# Binder variants against a DUF4258 domain-containing protein

The target was an archaeal DUF4258 domain-containing protein.

Target sequence: MLIDKIKEQILLNNYIITFHAHRRMDERGISTEDLVNLILDGSIIEDYPDSRPCPSALIAGRAGWRYCHAVVALCENHLRIITVYWPEDGEWKDNMTRRMN

Starting minibinder: NSNRRLSAKQRRRLLEEAADDFIDMADYLRENPGVVSEEEARARIQEGYEEFLMLWSILGDEDFLEIPERVEAAINQ

Predicted complex (target, then binder):
């Protein structure tokens, strides 16, 4: 899965935020603007090309000055935001690529 | 190279949150007929279930099987 296709859906405003994702964003204080910026800044850190019903990816990017993760699914002709969360402290250190014990 | 994968603890937590949110949404729609049409309520529940299954396919582990069992129970009432 190419990150550029995901960013294109964001720029075309061709995405939906699932009920679960919206709830997590509300509880975690992640605005829609934060989500857009995280994806446009972001990169795929895990790729799940065989996920059903659509290929999906874990994206890491910046929402403001903090790194943030989003799970997204790139479906036929739209993007779905499946969840959004702040990585746990101490689990990611060097751009969130290494865990601390 | 990388330990880019989420830990088992974090994967379980994310799946539990997804299951809880789905169950809350499904229960709300069933307990509040008329908020949307019955057909729309059914479609939203089915869509939410499919989104949970997607997260399950990404984050799941045989050690977490109680989580999808709770979701299945909510689908079957």
């Amino acid at each position: 899965m190419l990150i550029d296709k995901i960013k294109e859906q964001i720029l075309l405003n061709n995405y939906i935020i699932t009920f679960h994702a919206h709830r997590r964003m509300d509880e975690r204080g992640i605005s829609t603007e934060d989500l857009v910026n995280l994806i446009l800044d972001g990169s795929i850190i895990e790729d799940y090309p065989d996920s059903r019903p659509c290929p999906s990816a874990l994206i890491a990017g910046r929402a403001g000055w903090r790194y943030c993760h989003a799970v997204v699914a790139l479906c036929e002709n739209h993007l779905r935001i499946i969840t959004v969360y702040w990585p746990e402290d101490g689990e990611w250190k060097d751009n969130m690529t290494r865990r601390m014990n | 190279n990388s330990n880019r994968r989420l830990s088992a603890k974090q994967r379980r937590r994310l799946l539990e949150e997804a299951a809880d949110d789905f169950i809350d949404m499904a229960d709300y729609l069933r307990e509040n007929p008329g908020v949307v049409s019955e057909e729309e309520a059914r479609a939203r529940i089915q869509e939410g279930y499919e989104e949970f299954l997607m997260l399950w396919s990404i984050l799941g582990d045989e050690d977490f099987l109680e989580i999808p069992e709770r979701v299945e129970a909510a689908i079957n009432q």

All structures and binding changes described here were predicted by computation, not observed in experiments.

## S2N and D24S

Together, S2N and D24S left predicted binding about level with the starting design, which was retained. Binder position 2, in the N-terminal loop, made no lasting target contact as either residue. In helix 1, S24 replaced a salt bridge to target R23 with a hydrogen bond, which may have been an adequate exchange.

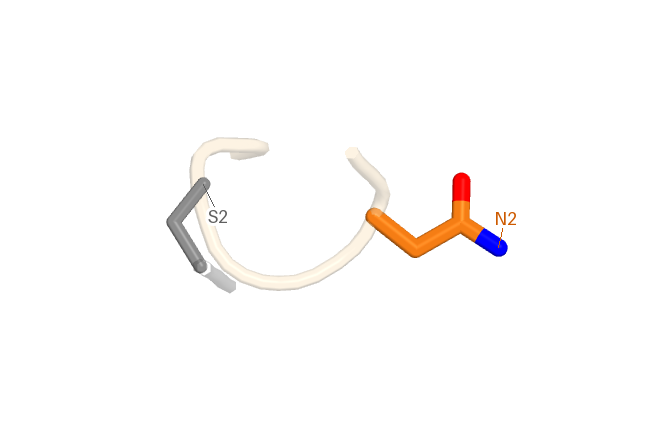
S2N, with the old binder overlaid on the new pose, the old side chain gray and the new one orange; no target residue (blue in close-ups) is near enough to appear. Throughout, dashed lines are the polar contacts of just the one model drawn; the description keeps to bonds found in a majority of the models.

## A18L

A18L made no appreciable predicted difference and was not kept. Both side chains rested against target H20 from helix 1. With leucine the binder shifted, and its M25 lost contact with target F19, while the added bulk found no new partner.

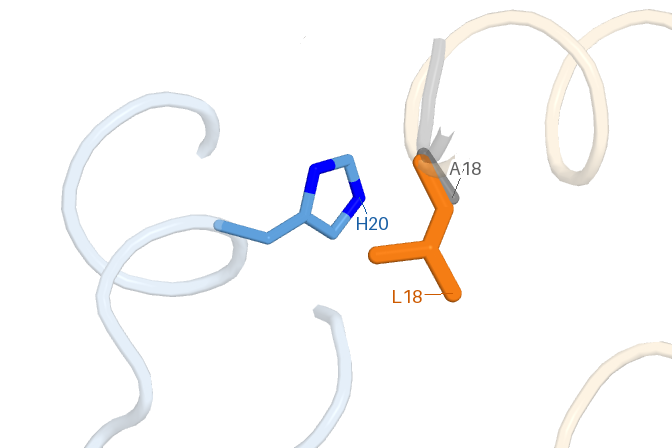
A18L beside target H20.

## E50D

The E50D variant was predicted to be neutral and was set aside. Binder E50, in helix 2, had no stable partner on the target, and the shorter aspartate only grazed target R52 and P53 in a shifted pose, suggesting a peripheral position.

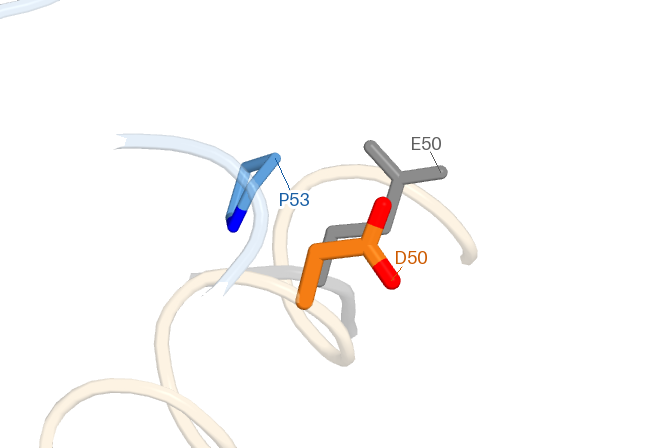
E50D with target P53.

## R4M

With R4M, predicted binding was essentially unchanged, so the starting design stood. The binder's loop arginine had lain against target I45, whereas methionine just brushed target H69. As the pose moved, binder R5 exchanged its packing against target E46 for a salt bridge, perhaps offsetting the lost contact.

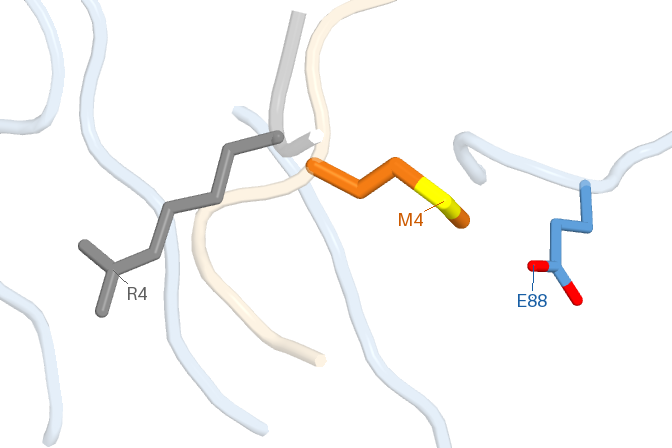
R4M with target E88, the old binder overlaid on the new pose.

## L6H and I58Q

Combining L6H and I58Q brought a predicted loss, and neither was kept. In the binder's loop, H6 stayed against target Y85 and added a hydrogen bond to it. In helix 2, Q58 stayed against target Y48 and hydrogen-bonded to target S56. However, binder R5 and M54 lost their packing with target E46 and P53, respectively. The new bonds may not have repaid the cost of taking polar groups out of water, though neither substitution could be blamed alone.

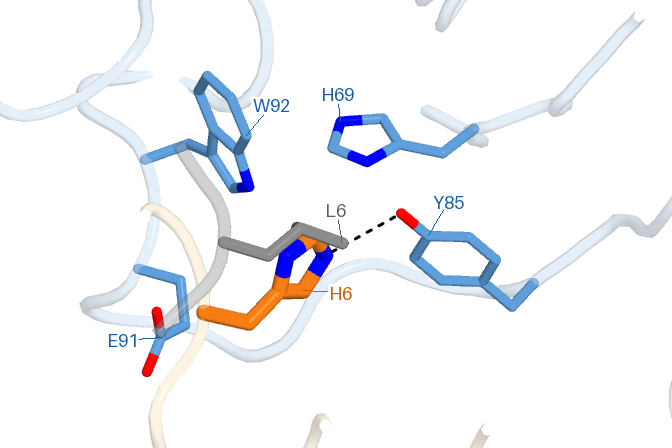
L6H among target H69, Y85, E91 and W92.

## D21Y and E51Q

D21Y with E51Q produced a large predicted loss and was discarded. Binder D21, in helix 1, had hydrogen-bonded to target H20 and formed salt bridges with target R23 and R24. Binder E51, in helix 2, had touched target T18 and paired with target R80. The variant could not be placed reliably on the target, so its contacts were unknown, but removing acids that faced arginines was a plausible cause.

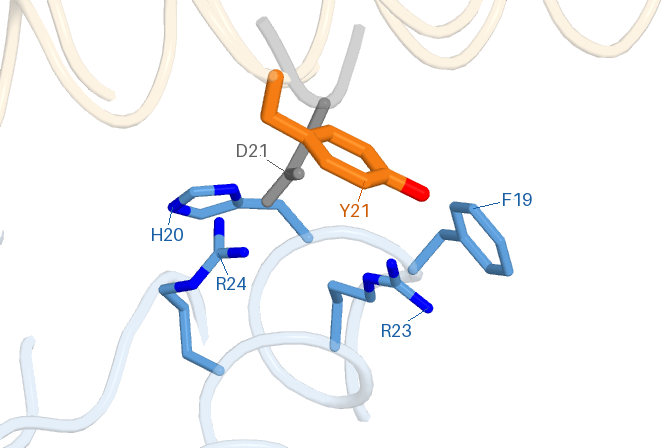
D21Y with target F19, H20, R23 and R24.

## D21E

D21E alone gave a predicted loss, and the aspartate stayed. Glutamate preserved the bonds to target H20, R23 and R24, but the binder moved. Its A18, D24 and M25 lost their interactions with target H20, R23 and F19, respectively. The extra methylene seemed to keep the charge pairing at the expense of neighbouring contacts along helix 1.

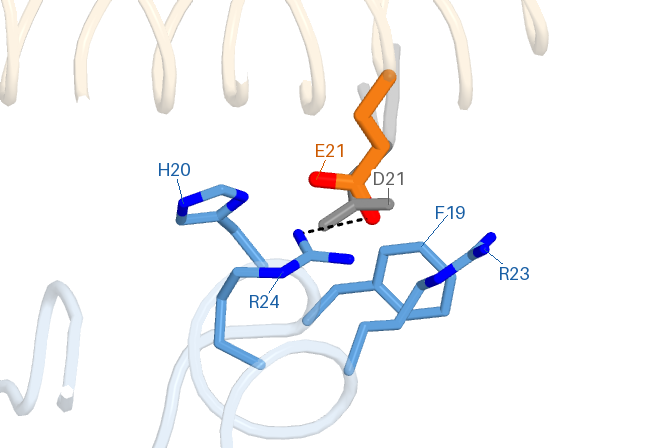
D21E with target F19, H20, R23 and R24.

## Q10L

Q10L yielded a predicted gain and became the best design so far. Near the start of helix 1, glutamine had contacted target E88, whereas leucine settled against target Y85 and E91. In the shifted pose, binder S7 made a backbone-to-backbone hydrogen bond with target E91, and binder R13 formed a salt bridge with the same residue. These additions, with a nonpolar side chain beside the tyrosine, apparently outweighed binder L6 leaving target Y85 and binder R13 approaching the like-charged target R28.

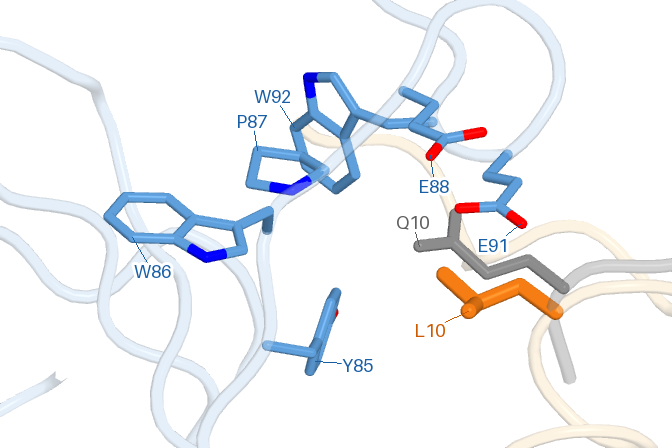
Q10L among target Y85, W86, P87, E88, E91 and W92.

## D21W

A large predicted loss followed D21W, which was dropped. Tryptophan lay against target F19, H20 and R23 but made none of aspartate's polar bonds. Binder D24 and E51 also lost their salt bridges to target R23 and R80, and binder M25 left target F19. Aromatic surface appeared to be a poor replacement for a compact negative charge.

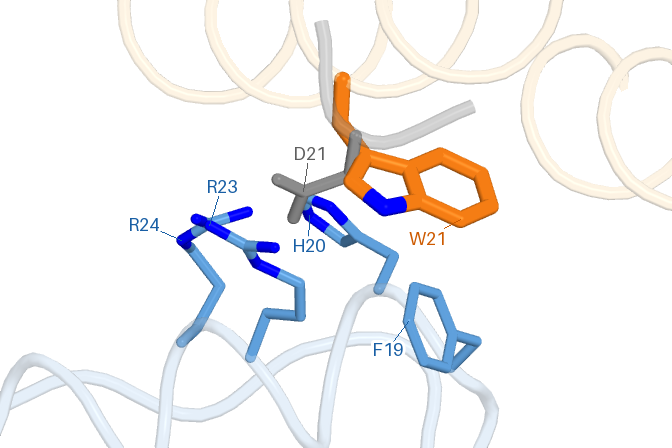
D21W with target F19, H20, R23 and R24.

## R5N

R5N was about even with the best design so far in predicted binding and was not adopted. Asparagine kept the loop's backbone hydrogen bond to target E46 but no longer packed against that residue, and it added a hydrogen bond to the backbone of target I45. Binder S7 lost its bond to target E91, so the changes may have cancelled.

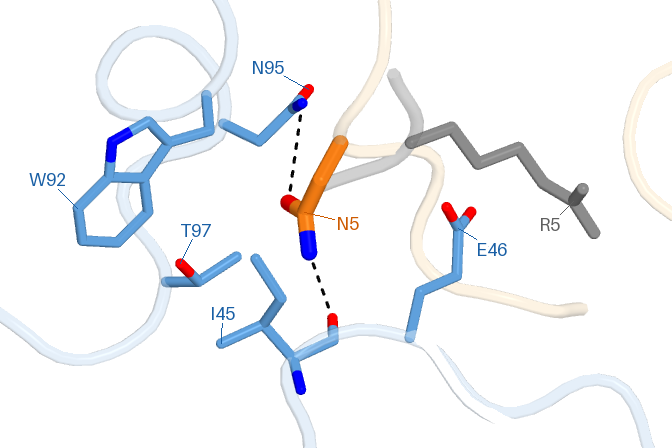
R5N with target I45, E46, W92, N95 and T97.

## E17N and D21E

Pairing E17N with D21E led to a large predicted loss, and both were discarded. Binder E17, in helix 1, had rested on target R24 and paired with target R28, but asparagine held neither. Binder E21 kept the salt bridges to target R23 and R24, yet the pose moved and binder S7 and R13 lost their bonds to target E91. Losing the acid at position 17 probably compounded the cost of D21E, although that substitution had been tried alone only in an earlier background.

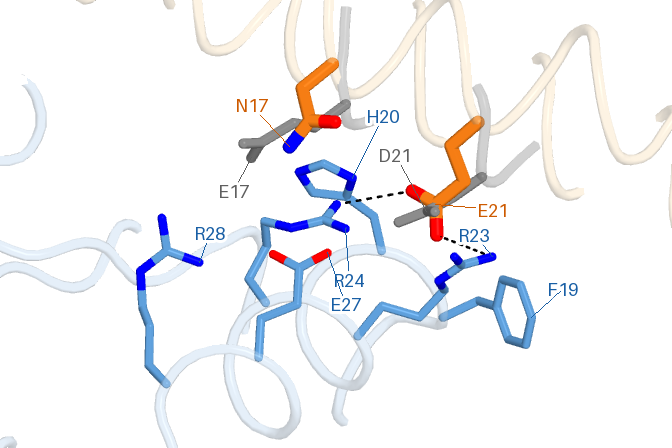
D21E and E17N with target F19, H20, R23, R24, E27 and R28.

## A18I and E51D

A18I and E51D together gave a predicted gain, and both were carried forward. Binder I18 contacted target H20 as alanine had, and binder D51 retained the contact with target T18 and the salt bridge to target R80. The only added contact was between binder L55 and target V71. A shorter acid might have let helix 2 sit closer, but this variant did not separate the two effects.

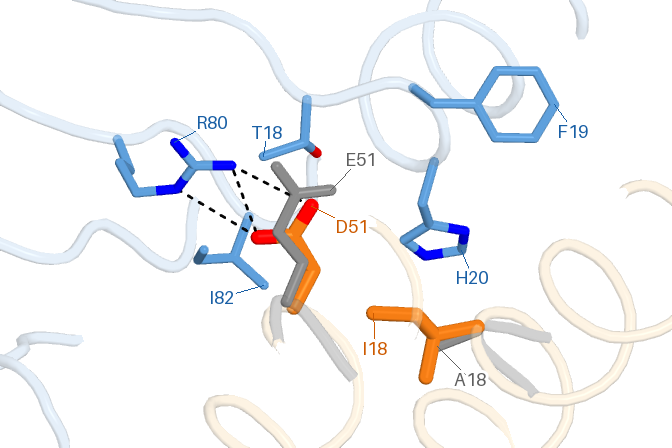
E51D and A18I with target T18, F19, H20, R80 and I82.

## R5L and I58V

The variant carrying R5L and I58V showed a predicted loss and was not kept. In the best design so far, binder R5 made hydrogen bonds involving backbone atoms with target I45, E46 and K93. Leucine lay against target I45 and E46 without any of these bonds. The smaller binder V58 still met target Y48, while binder M54 lost target I82. Either a looser loop or poorer helix 2 packing could have been responsible.

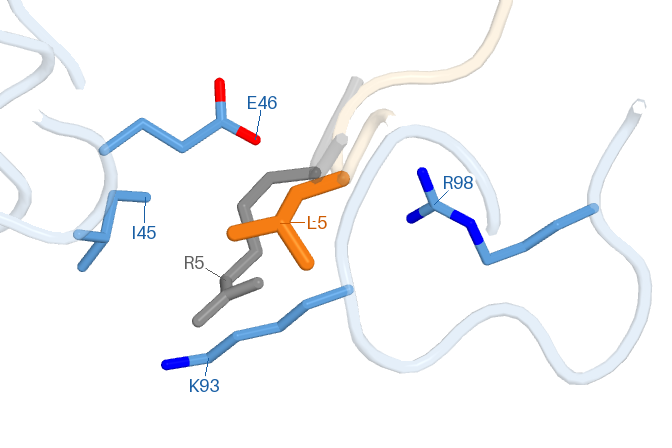
R5L with target I45, E46, K93 and R98.

## R4S and R5I

R4S with R5I brought a predicted gain, making this the best design so far. Binder R4 had only skimmed target E46, whereas serine hydrogen-bonded to it. Binder I5 gave up arginine's bonds to target I45 and K93, but kept the backbone bond to target E46 and nestled against target I45 and L58. Binder I58 also reached target S51. The mix of hydrogen bonding and nonpolar packing seemed to suit these target strands, with the credit belonging to the pair.

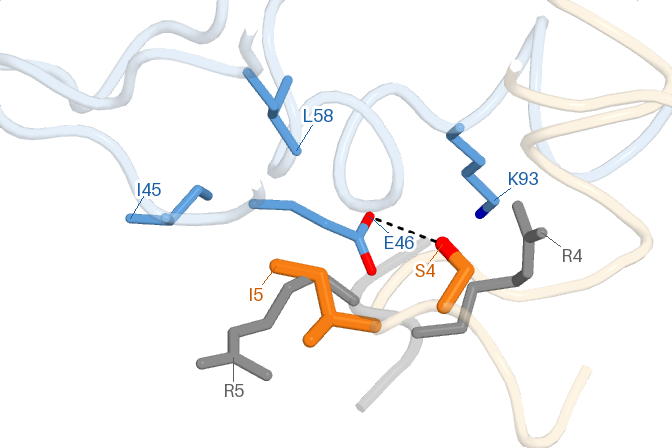
R5I and R4S with target I45, E46, L58 and K93.

## L10Q and E47Q

L10Q and E47Q had little net predicted effect and were not adopted. Binder Q10 lost leucine's contact with target Y85, and binder Q47, in helix 2, went from a salt bridge with target R80 to a glancing touch. Binder L55 also left target V71. The contacts did not explain why this was tolerated, though leucine at position 10 may have mattered less in this background.

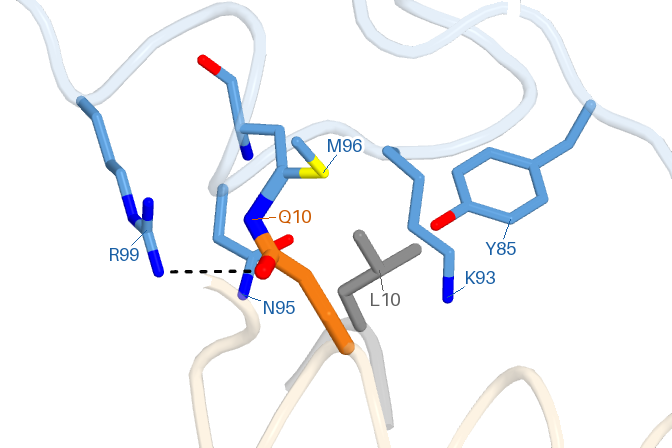
L10Q with target Y85, K93, N95, M96 and R99.

## N3K and I18A

Predicted binding held steady with N3K and I18A, so the best design so far remained. Binder loop position 3 only brushed target E46 before and after, and binder A18 still met target H20. Binder E47 and L55 lost packing with target R80 and V71, respectively. The result hinted that isoleucine at position 18 was dispensable, although the accompanying N3K left some doubt.

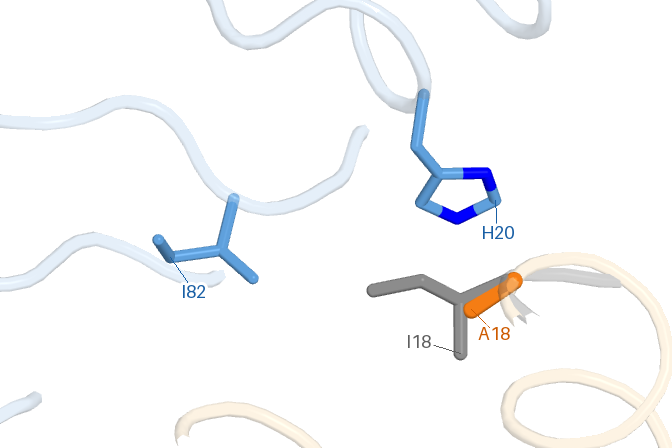
I18A with target H20 and I82.

## E47Q

On its own, E47Q was predicted to be neutral and was not kept. Glutamine remained against target R80 without the salt bridge. That charge pair seemed to contribute little, perhaps because binder D51 already paired with the same arginine.

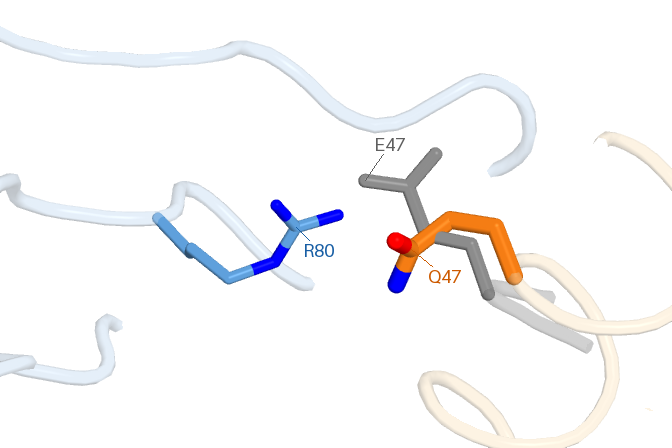
E47Q beside target R80.

## D21K and E47A

D21K combined with E47A caused a large predicted loss and was discarded. Binder K21 found a salt bridge with target E27 but placed a positive charge beside target R23, while binder A47 lost contact with target R80. The pose shifted, binder D24 lost its bridge to target R23, and binder E17 switched its bridge from target R28 to R24, coming near the like-charged target E27. Given the tolerance of E47Q, charge reversal at position 21 was the likelier cause, though E47A was not tested alone.

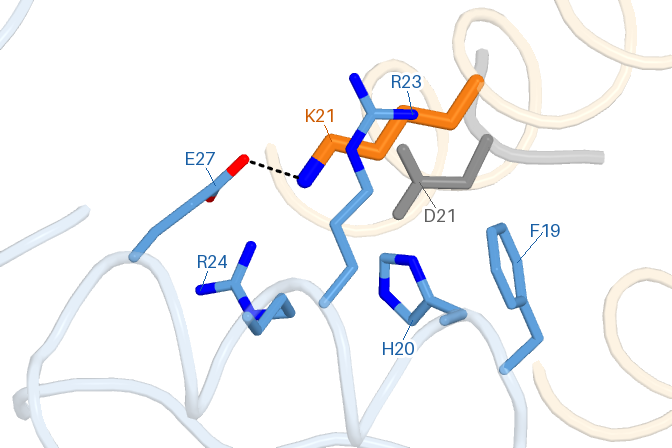
D21K with target F19, H20, R23, R24 and E27.

## The final design: R4S, R5I, Q10L, A18I and E51D

The best design overall carried R4S, R5I, Q10L, A18I and E51D. It showed a large predicted gain over the start and had a confidently modelled interface.

Final sequence: NSNSILSAKLRRRLLEEIADDFIDMADYLRENPGVVSEEEARARIQEGYEDFLMLWSILGDEDFLEIPERVEAAINQ

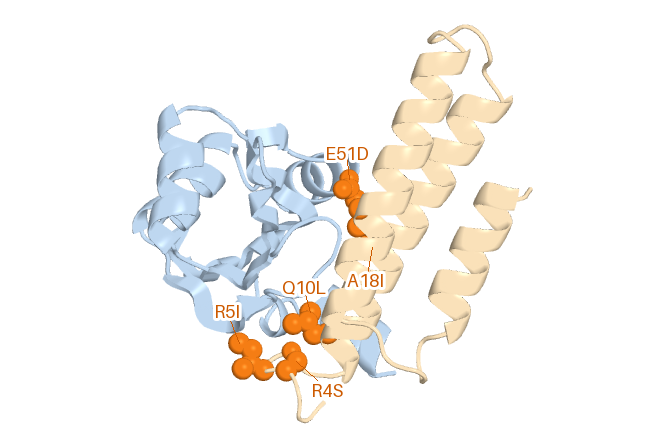
The final complex, with the target pale blue, the binder pale orange and the side chains that differ from the start as orange spheres.

## What the predictions favored

The predictions favored acids on binder helix 1 facing target H20, R23, R24 and R28. The clearest preference was for aspartate at binder position 21, since every variant with a longer, aromatic or positive residue there showed a predicted loss. Binder E17 also looked worth keeping. Position 24 tolerated serine, and position 18 accepted alanine, leucine or isoleucine.

On helix 2, the favored design placed aspartate at position 51 against target R80, while the charge at position 47 was optional. Nonpolar binder M54, L55 and I58 covered the surface around target Y48, P53, V71, A73 and I82.

Near the binder's N-terminus, the predictions favored S4 and I5 together, hydrogen-bonding to target E46 and covering target I45 and L58. Binder L10 and L14 lay against target Y85, although the benefit of L10 appeared to depend on the background.

Above all, the predictions argued against replacing binder D21. Evidence from paired substitutions also cautioned, less firmly, against neutralizing binder positions 17 or 51, losing the backbone bond at position 5, making position 6 polar, or putting a polar or smaller side chain at position 58.